User: The target is a peptidase inhibitor family I36 protein from Streptosporangiaceae, and the binder is a nanobody. Residues are numbered sequentially along each chain.

Target sequence: MKQAASSCPSGEICLWREKNYNGVPWRWSPSDGTRALPRNMLNHVYSFYASASGCFIDSGGERRRVSPGHFSRVYNTNFGTKVDTIAPFC

Starting binder sequence: QVQLQESGGGLVQAGGSLKLSCTASGLTSGLANMGWFRQIARKKREFVASILTEGGSTNYLDSVKGRFIISRDDAKNTLYLQMNSLKPEDTAVYYCAADRSLDEELDPDFVQYWGQGTQVTVSS

Folding the sequences together gives this model.
């Protein structure tokens, strides 16, 4: 949690392929606009830390708003393994 | 810098009902995962129920499914546990727990904030 915050700059949302923030995160900011996740991240968001607001969109079109300070160490059992898009707004 | 305060505990006969409340104060913005744990003396805390957002995803210990209903009112920063059909084995100190995670499960080893606990005693 503290390590994830230091690895995710203010104004960004950071996504990891592995639980517990292991490895190098994929970083996104709202100014990037709506983005499909990279191929290696599709359906493999297993942890995240939000230092900005944003919206996770799953493969079925379901949306989940996130706010600064939101996180998951183990985002693997429901929404996290289905996320394929990130957007500035829900 | 979040404080959780439980209320609503007490003594009740088996088959009865109680409603627990937990009010959050302080820097409560962004609290996402909230739930209840319970503890019998000399035993580790047992997960009871969790809820991710108002009206959102809920999770229950198998032995309380159908009897306990978790809910929250985010406008009041308050978490509730409606406990029905109470049994003597439900006797415990009940703790409110919260963090900013979007995990499906509320892991007691990583919970950010705990309440002080409220005693529930179910007599036979």
């Amino acid at each position: 949690m503290k390590q994830a915050a230091s690895s995710c700059p203010s104004g960004e949302i950071c996504l990891w392929r592995e639980k517990n923030y292991n490895g190098v995160p994929w970083r996104w900011s709202p100014s990037d606009g709506t983005r499909a996740l990279p191929r290696n991240m599709l359906n493999h968001v297993y942890s995240f830390y939000a230092s900005a607001s944003g919206c996770f969109i799953d493969s079925g079109g379901e949306r989940r708003r996130v706010s600064p300070g939101h996180f998951s160490r183990v985002y693997n059992t429901n929404f996290g393994t289905k996320v394929d898009t990130i957007a500035p707004f829900c | 810098q979040v404080q959780l305060q439980e209320s609503g505990g007490g003594l009740v006969q088996a088959g009865g009902s109680l409603k627990l409340s937990c009010t959050a104060s302080g820097l409560t913005s962004g609290l996402a995962n909230m739930g209840w744990f319970r503890q019998i003396a000399r035993k580790k805390r047992e997960f009871v129920a969790s809820i991710l957002t108002e009206g959102g995803s809920t999770n229950y210990l198998d032995s309380v499914k159908g009897r306990f209903i978790i809910s929250r009112d985010d406008a009041k920063n308050t978490l509730y546990l409606q406990m029905n059909s109470l049994k003597p084995e439900d006797t415990a100190v009940y703790y409110c727990a919260a963090d900013r995670s979007l995990d499906e499960e509320l892991d007691p080893d990583f919970v950010q904030y705990w309440g002080q606990g409220t005693q529930v005693t179910v007599s036979s």

All structures and outcomes here are computed by a structure prediction model, and no experiment has confirmed any of them.

The first mutation is S101A. Ser101 sits in the binder's CDR3 loop and packs against the target's Phe71. Keep or toss, binding-wise?

Expert: Toss; binding is predicted to worsen, and the starting design stays the incumbent. With Ala101 the model no longer settles on a confident placement at the interface. Alanine differs from serine only in lacking the hydroxyl, so that small polar group probably matters, though the contacts don't show how.

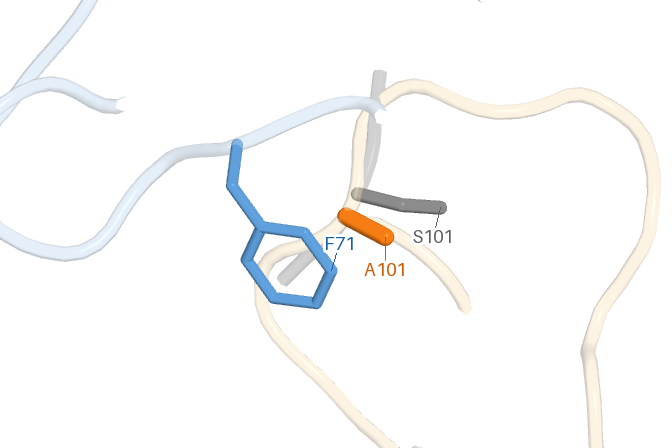
Close-up of S101A beside the target's Phe71, with the old side chain in gray, the new one in orange and target residues in blue. The close-ups each come from a single predicted structure, whose polar contacts are dashed; the text follows the consensus of the predictions, so the two can differ.

User: Next is a double variant, S101M with L102Q. Ser101 packs against the target's Phe71. Its CDR3 neighbor Leu102 packs on the target's Phe48 and Arg64, and its backbone hydrogen-bonds with the backbone of Phe71. Is this variant better, worse, or the same as the incumbent for binding the target?

Expert: Worse, according to the prediction, so the incumbent is unchanged. Neither Met101 nor Gln102 is placed with confidence. Methionine is much bulkier than serine and may not fit against Phe71, but the two mutations came together, so this variant alone can't say which one does the harm.

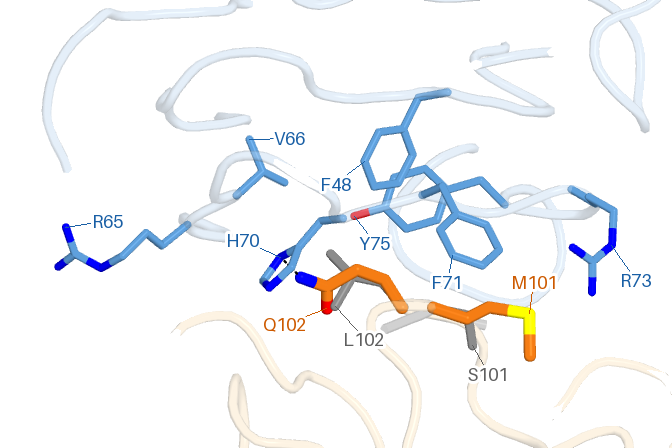
Close-up of S101M and L102Q, with target residues including Phe48, Arg65, His70 and Phe71.

User: Now R100Q with S101V. Arg100, also in CDR3, packs on the target's Gly69, His70 and Phe71 and pairs backbone to backbone with Phe71. Ser101 again lies against Phe71. Is it correct to say that this variant outperforms the incumbent in binding the target?

Expert: Incorrect; it is predicted to underperform, and the incumbent stands. The model gives no trustworthy position for either new side chain. Valine is larger than serine and has no hydroxyl, which could disturb the fit at Phe71, but the share owed to R100Q is unknown.

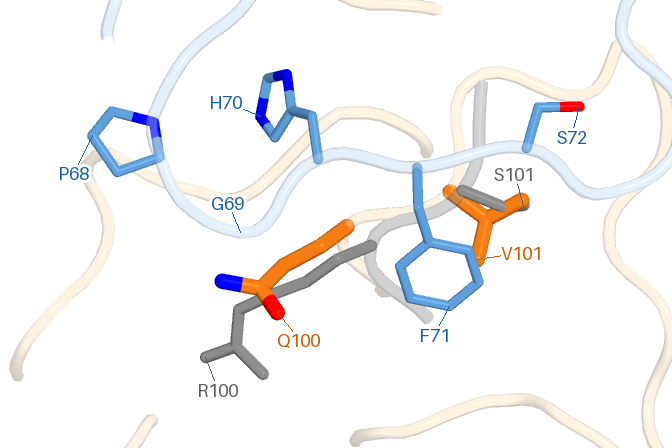
Close-up of R100Q and S101V, with target residues including Gly69, His70 and Phe71.

User: The next variant pairs G30K with D103W. Gly30 is in CDR1, where its backbone hydrogen-bonds to the target's His70. Asp103 is in CDR3; it hydrogen-bonds to the target's Ser72 and packs on Ser72 and Val74. Keep or toss?

Expert: Toss; the prediction is weaker binding, and the incumbent remains. The modelled interface is too uncertain to assign contacts to Lys30 or Trp103. Tryptophan is far larger than aspartate and has no negative charge, so it is probably a poor stand-in near Ser72. The effect of Lys30 can't be separated from it.

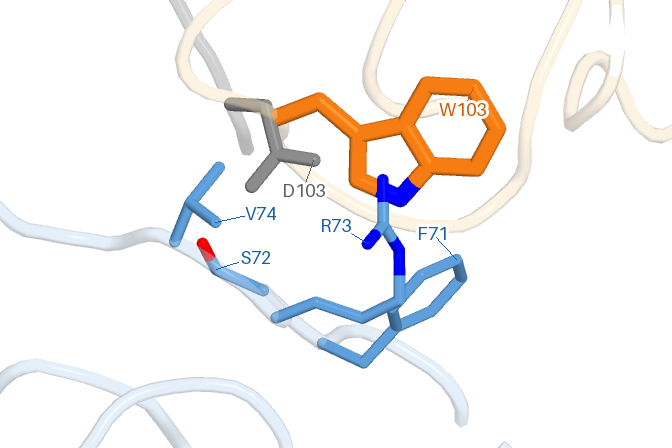
Close-up of D103W, laid onto the earlier design's pose, with the target's Phe71, Ser72, Arg73 and Val74.

User: Here is a single mutation at the same CDR3 position, D103H. The incumbent still has Asp103 hydrogen-bonded to the target's Ser72 and packed on Ser72 and Val74. Is the variant better, worse, or the same?

Expert: Worse, as modelled, and this time only one mutation is involved. Asp103 stays in the incumbent. His103 has no reliable placement. Histidine lacks aspartate's full negative charge, which likely suits a spot so close to the target's Arg73.

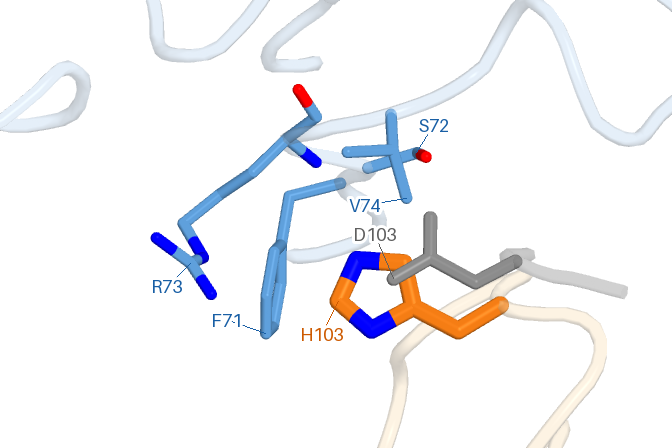
Close-up of D103H, with the target's Phe71, Ser72, Arg73 and Val74.

User: Farther along CDR3, D107Y replaces Asp107, which forms a salt bridge with the target's Arg73. Does this variant outperform the incumbent?

Expert: No; performance is predicted to be on par, so the incumbent keeps Asp107. Tyr107 gives up the salt bridge and packs on the target's Val74 instead. Elsewhere, the binder's Glu54 now packs on Arg65 and Leu102 on His70, while Asp103 loses its packing on Val74. Tyrosine's large aromatic ring may make up in packing what is lost in charge.

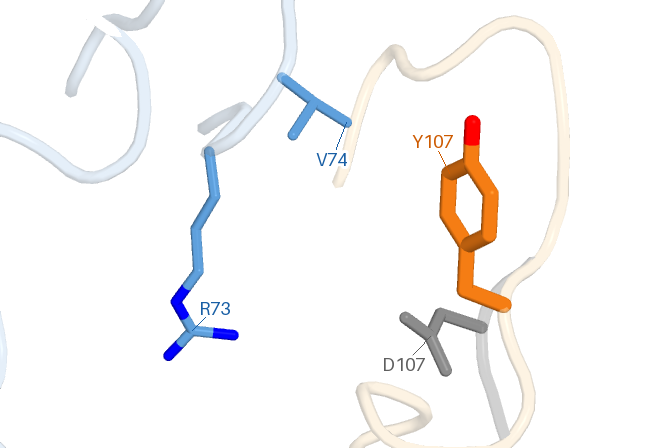
Close-up of D107Y, with the target's Arg73 and Val74.

User: Now L102Q by itself. In the incumbent, Leu102 packs on the target's Phe48 and Arg64 and shares a backbone-to-backbone hydrogen bond with Phe71. Keep or toss?

Expert: Keep; binding is predicted to improve, and this variant becomes the incumbent. Gln102 still packs on Phe48 and keeps the backbone pairing with Phe71. It also hydrogen-bonds to His70 and to the backbone of Arg65, and its own backbone bonds to Asn78. In CDR2, Glu54 gains packing and a salt bridge with Arg65, while Glu104 no longer packs on Thr77. The likely benefit is that glutamine's polar end can bond where leucine could not. It also suggests that S101M was the harmful half of the earlier pair.

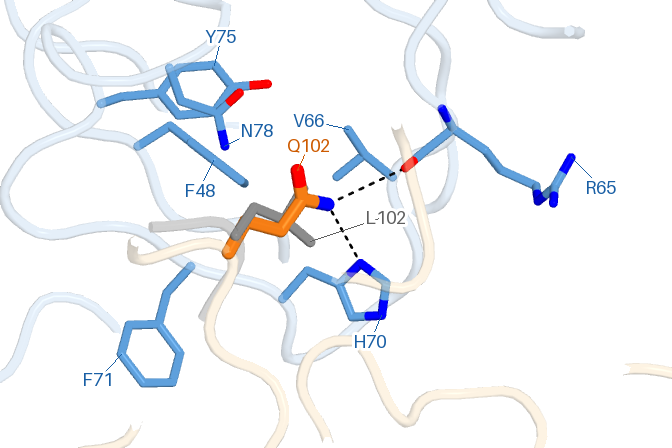
Close-up of L102Q, with target residues including Phe48, Arg65, His70, Phe71 and Asn78.

User: From that incumbent, E104P changes a CDR3 residue that makes only a glancing contact with the target's Thr77. Better, worse, or the same?

Expert: The same, by prediction, so Glu104 stays. Pro104 packs more fully on Thr77, and the neighboring Asp103 picks up a salt bridge with the target's Arg73. These gains bring no predicted improvement, and the contacts don't explain why. Position 104 may simply carry little weight here.

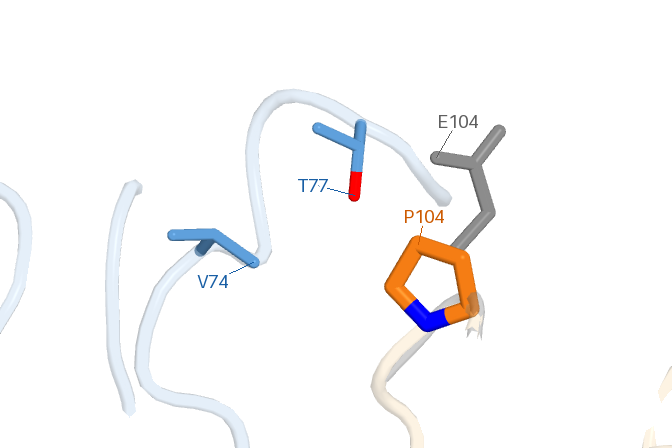
Close-up of E104P, with the target's Val74 and Thr77.

User: Next is R100N. Arg100 packs on the target's Gly69, His70 and Phe71 and pairs with Phe71 through its backbone. Is it correct to say that this variant outperforms the incumbent?

Expert: Correct; it is predicted to outperform it, and Asn100 is carried forward. Yet Asn100 has the same listed contacts as the arginine, so they don't account for the gain. One possible reason is charge: the target has several arginines nearby, and asparagine removes a positive charge that might be repelled. R100Q removed it too, but it was only seen alongside S101V.

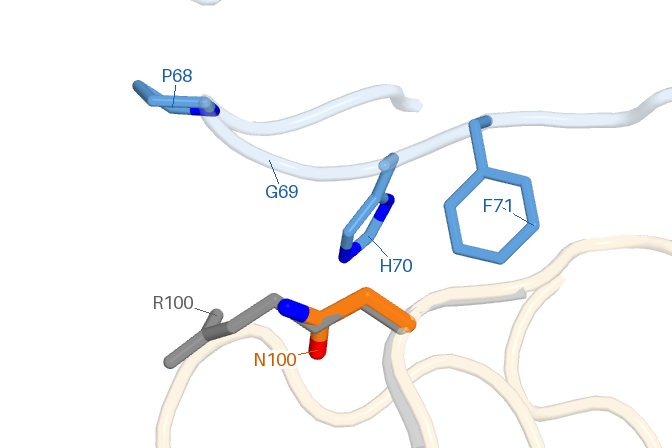
Close-up of R100N, with the target's Pro68, Gly69, His70 and Phe71.

User: The next variant combines E54D with D103E. Glu54, in CDR2, packs on the target's Arg64 and Arg65, forms a salt bridge with Arg65 and hydrogen-bonds to that residue's backbone. Asp103 hydrogen-bonds to Ser72 and packs on it. Keep or toss?

Expert: Toss; binding is expected to worsen, and the incumbent holds. Asp54 keeps the salt bridge and packing with Arg65 but loses Arg64 and the hydrogen bond. Glu103 gains a salt bridge with Arg73, a hydrogen bond to that residue's backbone and packing on Val74, but loses its hydrogen bond to Ser72. Both swaps preserve charge and alter length, so reach may be what matters. The pair doesn't show which swap costs more.

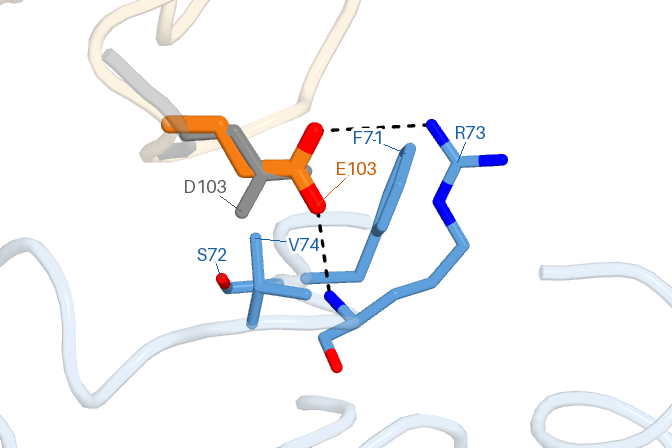
Close-up of D103E, with the target's Phe71, Ser72, Arg73 and Val74.

User: Now E54D alone, starting from the same Glu54 contacts: packing on Arg64 and Arg65, plus a salt bridge and a backbone-directed hydrogen bond at Arg65. Better, worse, or the same?

Expert: Worse again in the prediction, so Glu54 stays. Asp54 keeps only the hydrogen bond to the backbone of Arg65; the salt bridge and the packing are gone. Aspartate is one carbon shorter than glutamate, which probably limits its reach. E54D is therefore costly by itself, while the effect of D103E remains unresolved.

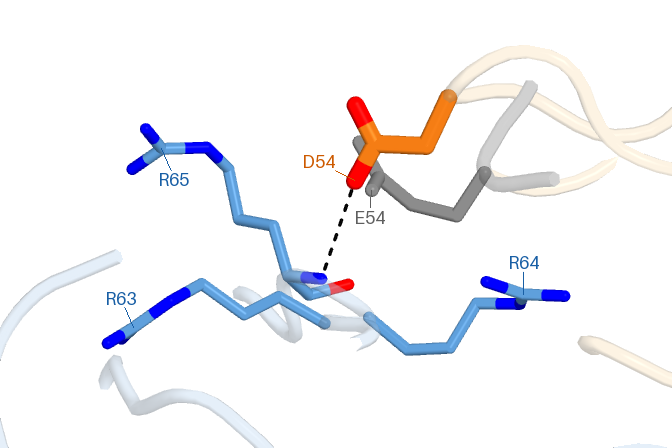
Close-up of E54D, with the target's Arg63, Arg64 and Arg65.

User: Next, A32P with Q102W. Ala32, in CDR1, packs on the target's His70. Gln102 packs on Phe48, hydrogen-bonds to His70 and to the backbone of Arg65, and uses its own backbone to bond with Phe71 and Asn78. Does this variant outperform the incumbent?

Expert: No; the two are predicted to perform about equally, and neither mutation is carried forward. Pro32 still packs on His70. Trp102 adds packing on His70 and Tyr75 and keeps every hydrogen bond except the one to Arg65. Asp103 gains a salt bridge with Arg73, while Glu54 loses its packing and hydrogen bond at Arg65. Tryptophan's broad aromatic surface may offset the lost polar contacts, though the two mutations can't be judged separately.

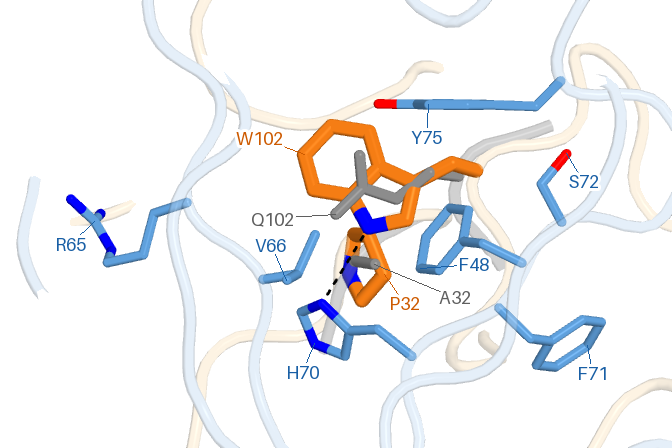
Close-up of A32P and Q102W, with target residues including Phe48, Arg65, His70, Phe71 and Tyr75.

User: E104D is next. Glu104 only grazes the target's Thr77 and Asn78 in the incumbent. Keep or toss?

Expert: Either; binding is predicted to be about unchanged, and the incumbent retains Glu104. Asp104 forms a hydrogen bond to Asn78, but that yields no clear predicted benefit. The negative charge is the same, and the small change in size seems to be tolerated.

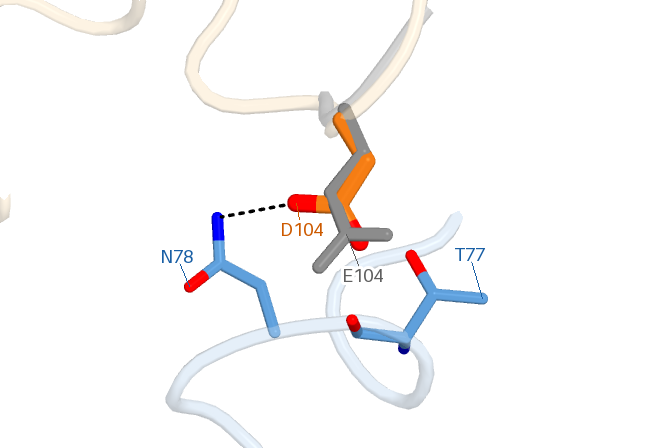
Close-up of E104D, with the target's Thr77 and Asn78.

User: Now N100I with S101K. Asn100 packs on the target's Gly69, His70 and Phe71 and pairs with Phe71 through its backbone, while Ser101 packs on Phe71. Better, worse, or the same?

Expert: Far worse, by prediction, and the incumbent is untouched. The model loses confidence in how the binder sits, so no new contacts can be read for Ile100 or Lys101. Lysine puts a long, positively charged chain where a small neutral one sat, near a target surface rich in arginine, which may be part of the problem. The blame still can't be divided.

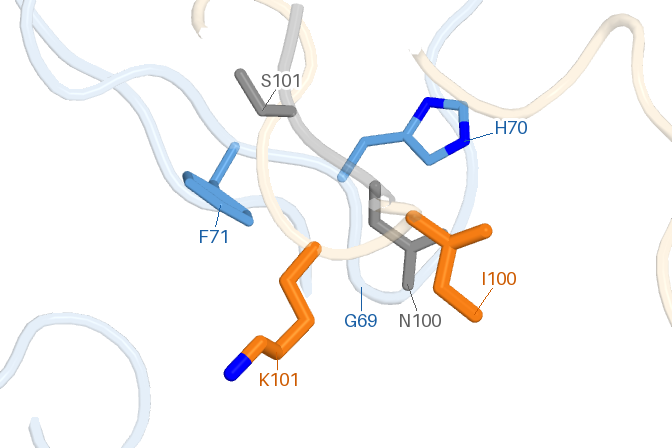
Close-up of N100I and S101K, laid onto the earlier design's pose, with the target's Gly69, His70 and Phe71.

User: The next variant has E104D together with F110Q. Glu104 barely reaches the target's Thr77 and Asn78. Phe110, late in CDR3, packs on Arg73. Is it correct to say that this variant outperforms the incumbent?

Expert: Correct; it is predicted to do better, and both mutations enter the incumbent. Asp104 hydrogen-bonds to Asn78, and Gln110 packs on Phe71 and hydrogen-bonds to Arg73. Since E104D alone made no clear difference on this same background, the gain points to F110Q, either alone or working with Asp104. Glutamine's polar group can bond to arginine in a way phenylalanine's side chain can't.

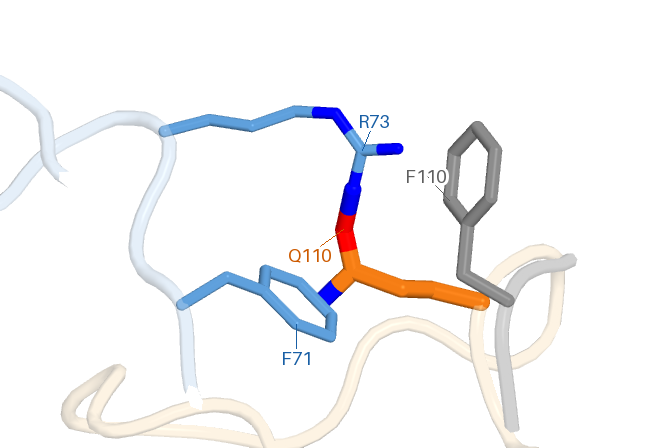
Close-up of F110Q, with the target's Phe71 and Arg73.

User: Back in CDR1, G30T is combined with A32P. Gly30 hydrogen-bonds to the target's His70 through its backbone, and Ala32 packs on the same histidine. Keep or toss?

Expert: Keep; binding is predicted to improve, and Thr30 and Pro32 join the incumbent. The contacts don't explain it: Thr30 loses the hydrogen bond and only brushes His70, while Pro32 packs there much as alanine did. The credit belongs to the pair, since neither mutation was tested alone.

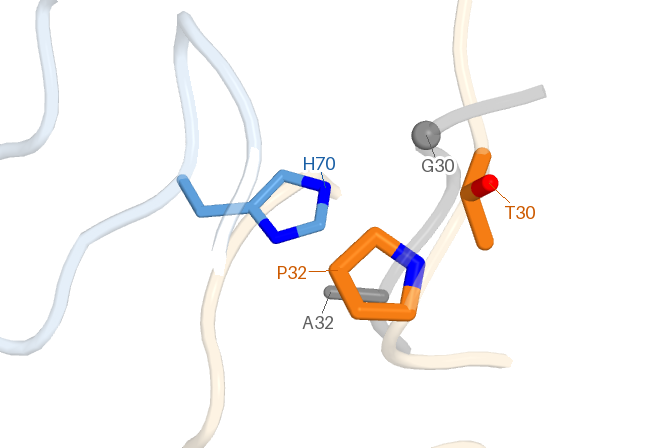
Close-up of G30T and A32P, with the target's His70.

User: From there, P32L comes with D104F. Pro32 packs on the target's His70, and Asp104 hydrogen-bonds to Asn78. Better, worse, or the same?

Expert: Far worse in the prediction, so Pro32 and Asp104 stay. Neither Leu32 nor Phe104 gets a dependable position. Phenylalanine's side chain is bulky and nonpolar and can't replace aspartate's hydrogen bond to Asn78, a plausible part of the loss. How much P32L adds is unknown.

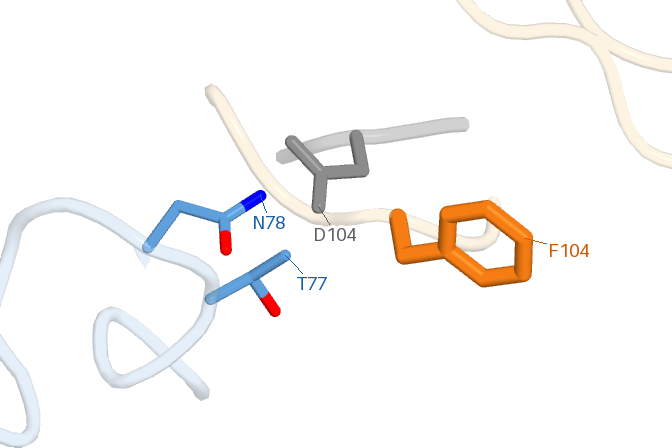
Close-up of D104F, with the target's Thr77 and Asn78.

User: Next is S101D with Q110N. Ser101 packs on the target's Phe71; Gln110 also packs there and hydrogen-bonds to Arg73. Does this variant outperform the incumbent?

Expert: No; it is predicted to fall far short, and the incumbent stands. The interface can't be modelled with confidence, so the fate of both contacts is unclear. Aspartate places a negative charge against the nonpolar ring of Phe71, which may be unfavorable. Asparagine is also shorter than glutamine, and the two effects are not separated.

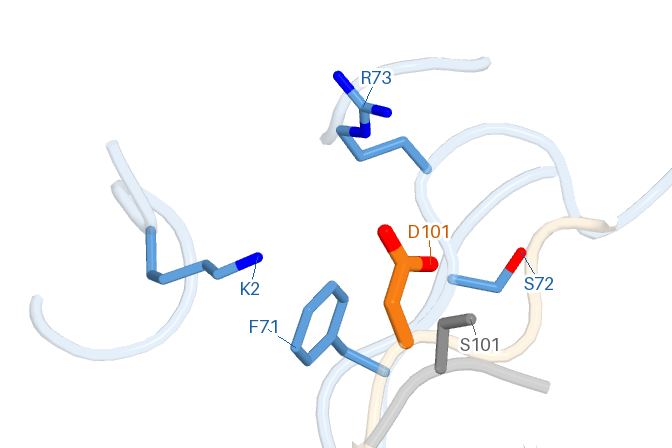
Close-up of S101D, with the target's Lys2, Phe71, Ser72 and Arg73.

User: Then Q102L with Q110Y. Gln102 packs on the target's Phe48, hydrogen-bonds to His70 and the backbone of Arg65, and bonds through its own backbone to Phe71 and Asn78. Gln110 packs on Phe71 and hydrogen-bonds to Arg73. Keep or toss?

Expert: Toss; binding is predicted to be far worse, and the incumbent is kept. Leu102 packs on Phe48 and Arg64 and retains only the backbone pairing with Phe71. Tyr110 packs on Arg73 without the hydrogen bond, and Asp103 gains packing on Val74. The likely cost is the loss of several polar contacts at once, though the split between the two positions is unknown.

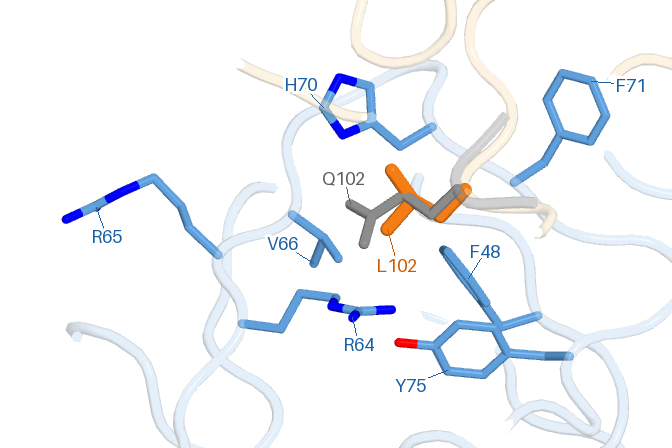
Close-up of Q102L, with target residues including Phe48, Arg64, Arg65, His70 and Phe71.

User: Which design is best overall, then?

Expert: The incumbent that came out of G30T with A32P. Relative to the start it carries G30T, A32P, R100N, L102Q, E104D and F110Q, and it is predicted to bind far better than the starting design.

Final binder sequence: QVQLQESGGGLVQAGGSLKLSCTASGLTSTLPNMGWFRQIARKKREFVASILTEGGSTNYLDSVKGRFIISRDDAKNTLYLQMNSLKPEDTAVYYCAADNSQDDELDPDQVQYWGQGTQVTVSS

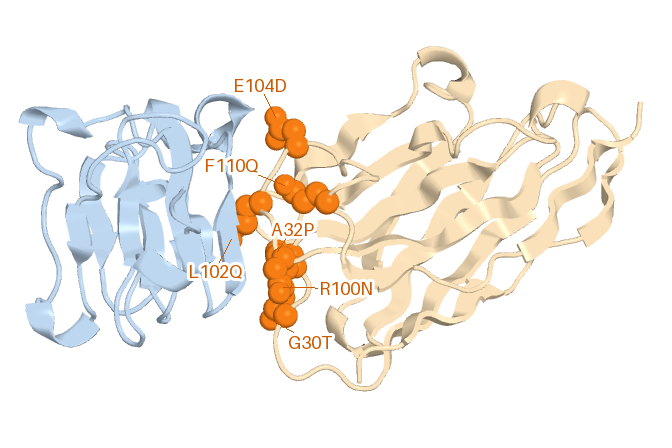
The whole final complex, with the target in pale blue, the binder in pale orange and the side chains that differ from the start as orange spheres.

User: What does this target want from a binder?

Expert: The predictions favor a CDR3 that lies along the target's Gly69 to Ser72 strand, pairs with Phe71 through its backbone, and offers mostly small or polar side chains.

Position 101 looks the strictest. Serine is favored: alanine alone is predicted to hurt, and methionine, valine, lysine and aspartate all appear in losing pairs. At 102, glutamine is favored over leucine for its hydrogen bonds around Arg65 and His70; tryptophan came out level, but only alongside A32P. At 100, asparagine is favored over arginine, though the contacts don't say why.

Acids suit the positions facing the target's arginines and Ser72. Glu54 reaches Arg65 better than the shorter aspartate does. Asp103 is favored over histidine, while glutamate there was tried only together with the harmful E54D. Position 107 is more forgiving, with aspartate and tyrosine predicted to be equal.

At 110, glutamine is favored for bonding to Arg73; asparagine and tyrosine were each seen only in losing pairs. Position 104 accepts glutamate, proline or aspartate about equally, but phenylalanine appears there in a badly losing pair. In CDR1, Thr30 and Pro32 are favored as a pair, with the credit undivided.

What to avoid is bulk or charge at 101, and giving up polar contacts at 102 and 110 for greasy or aromatic packing. It is also unwise to judge a mutation by its new contacts alone: E104P gained some without a predicted benefit, while R100N improved the prediction with none.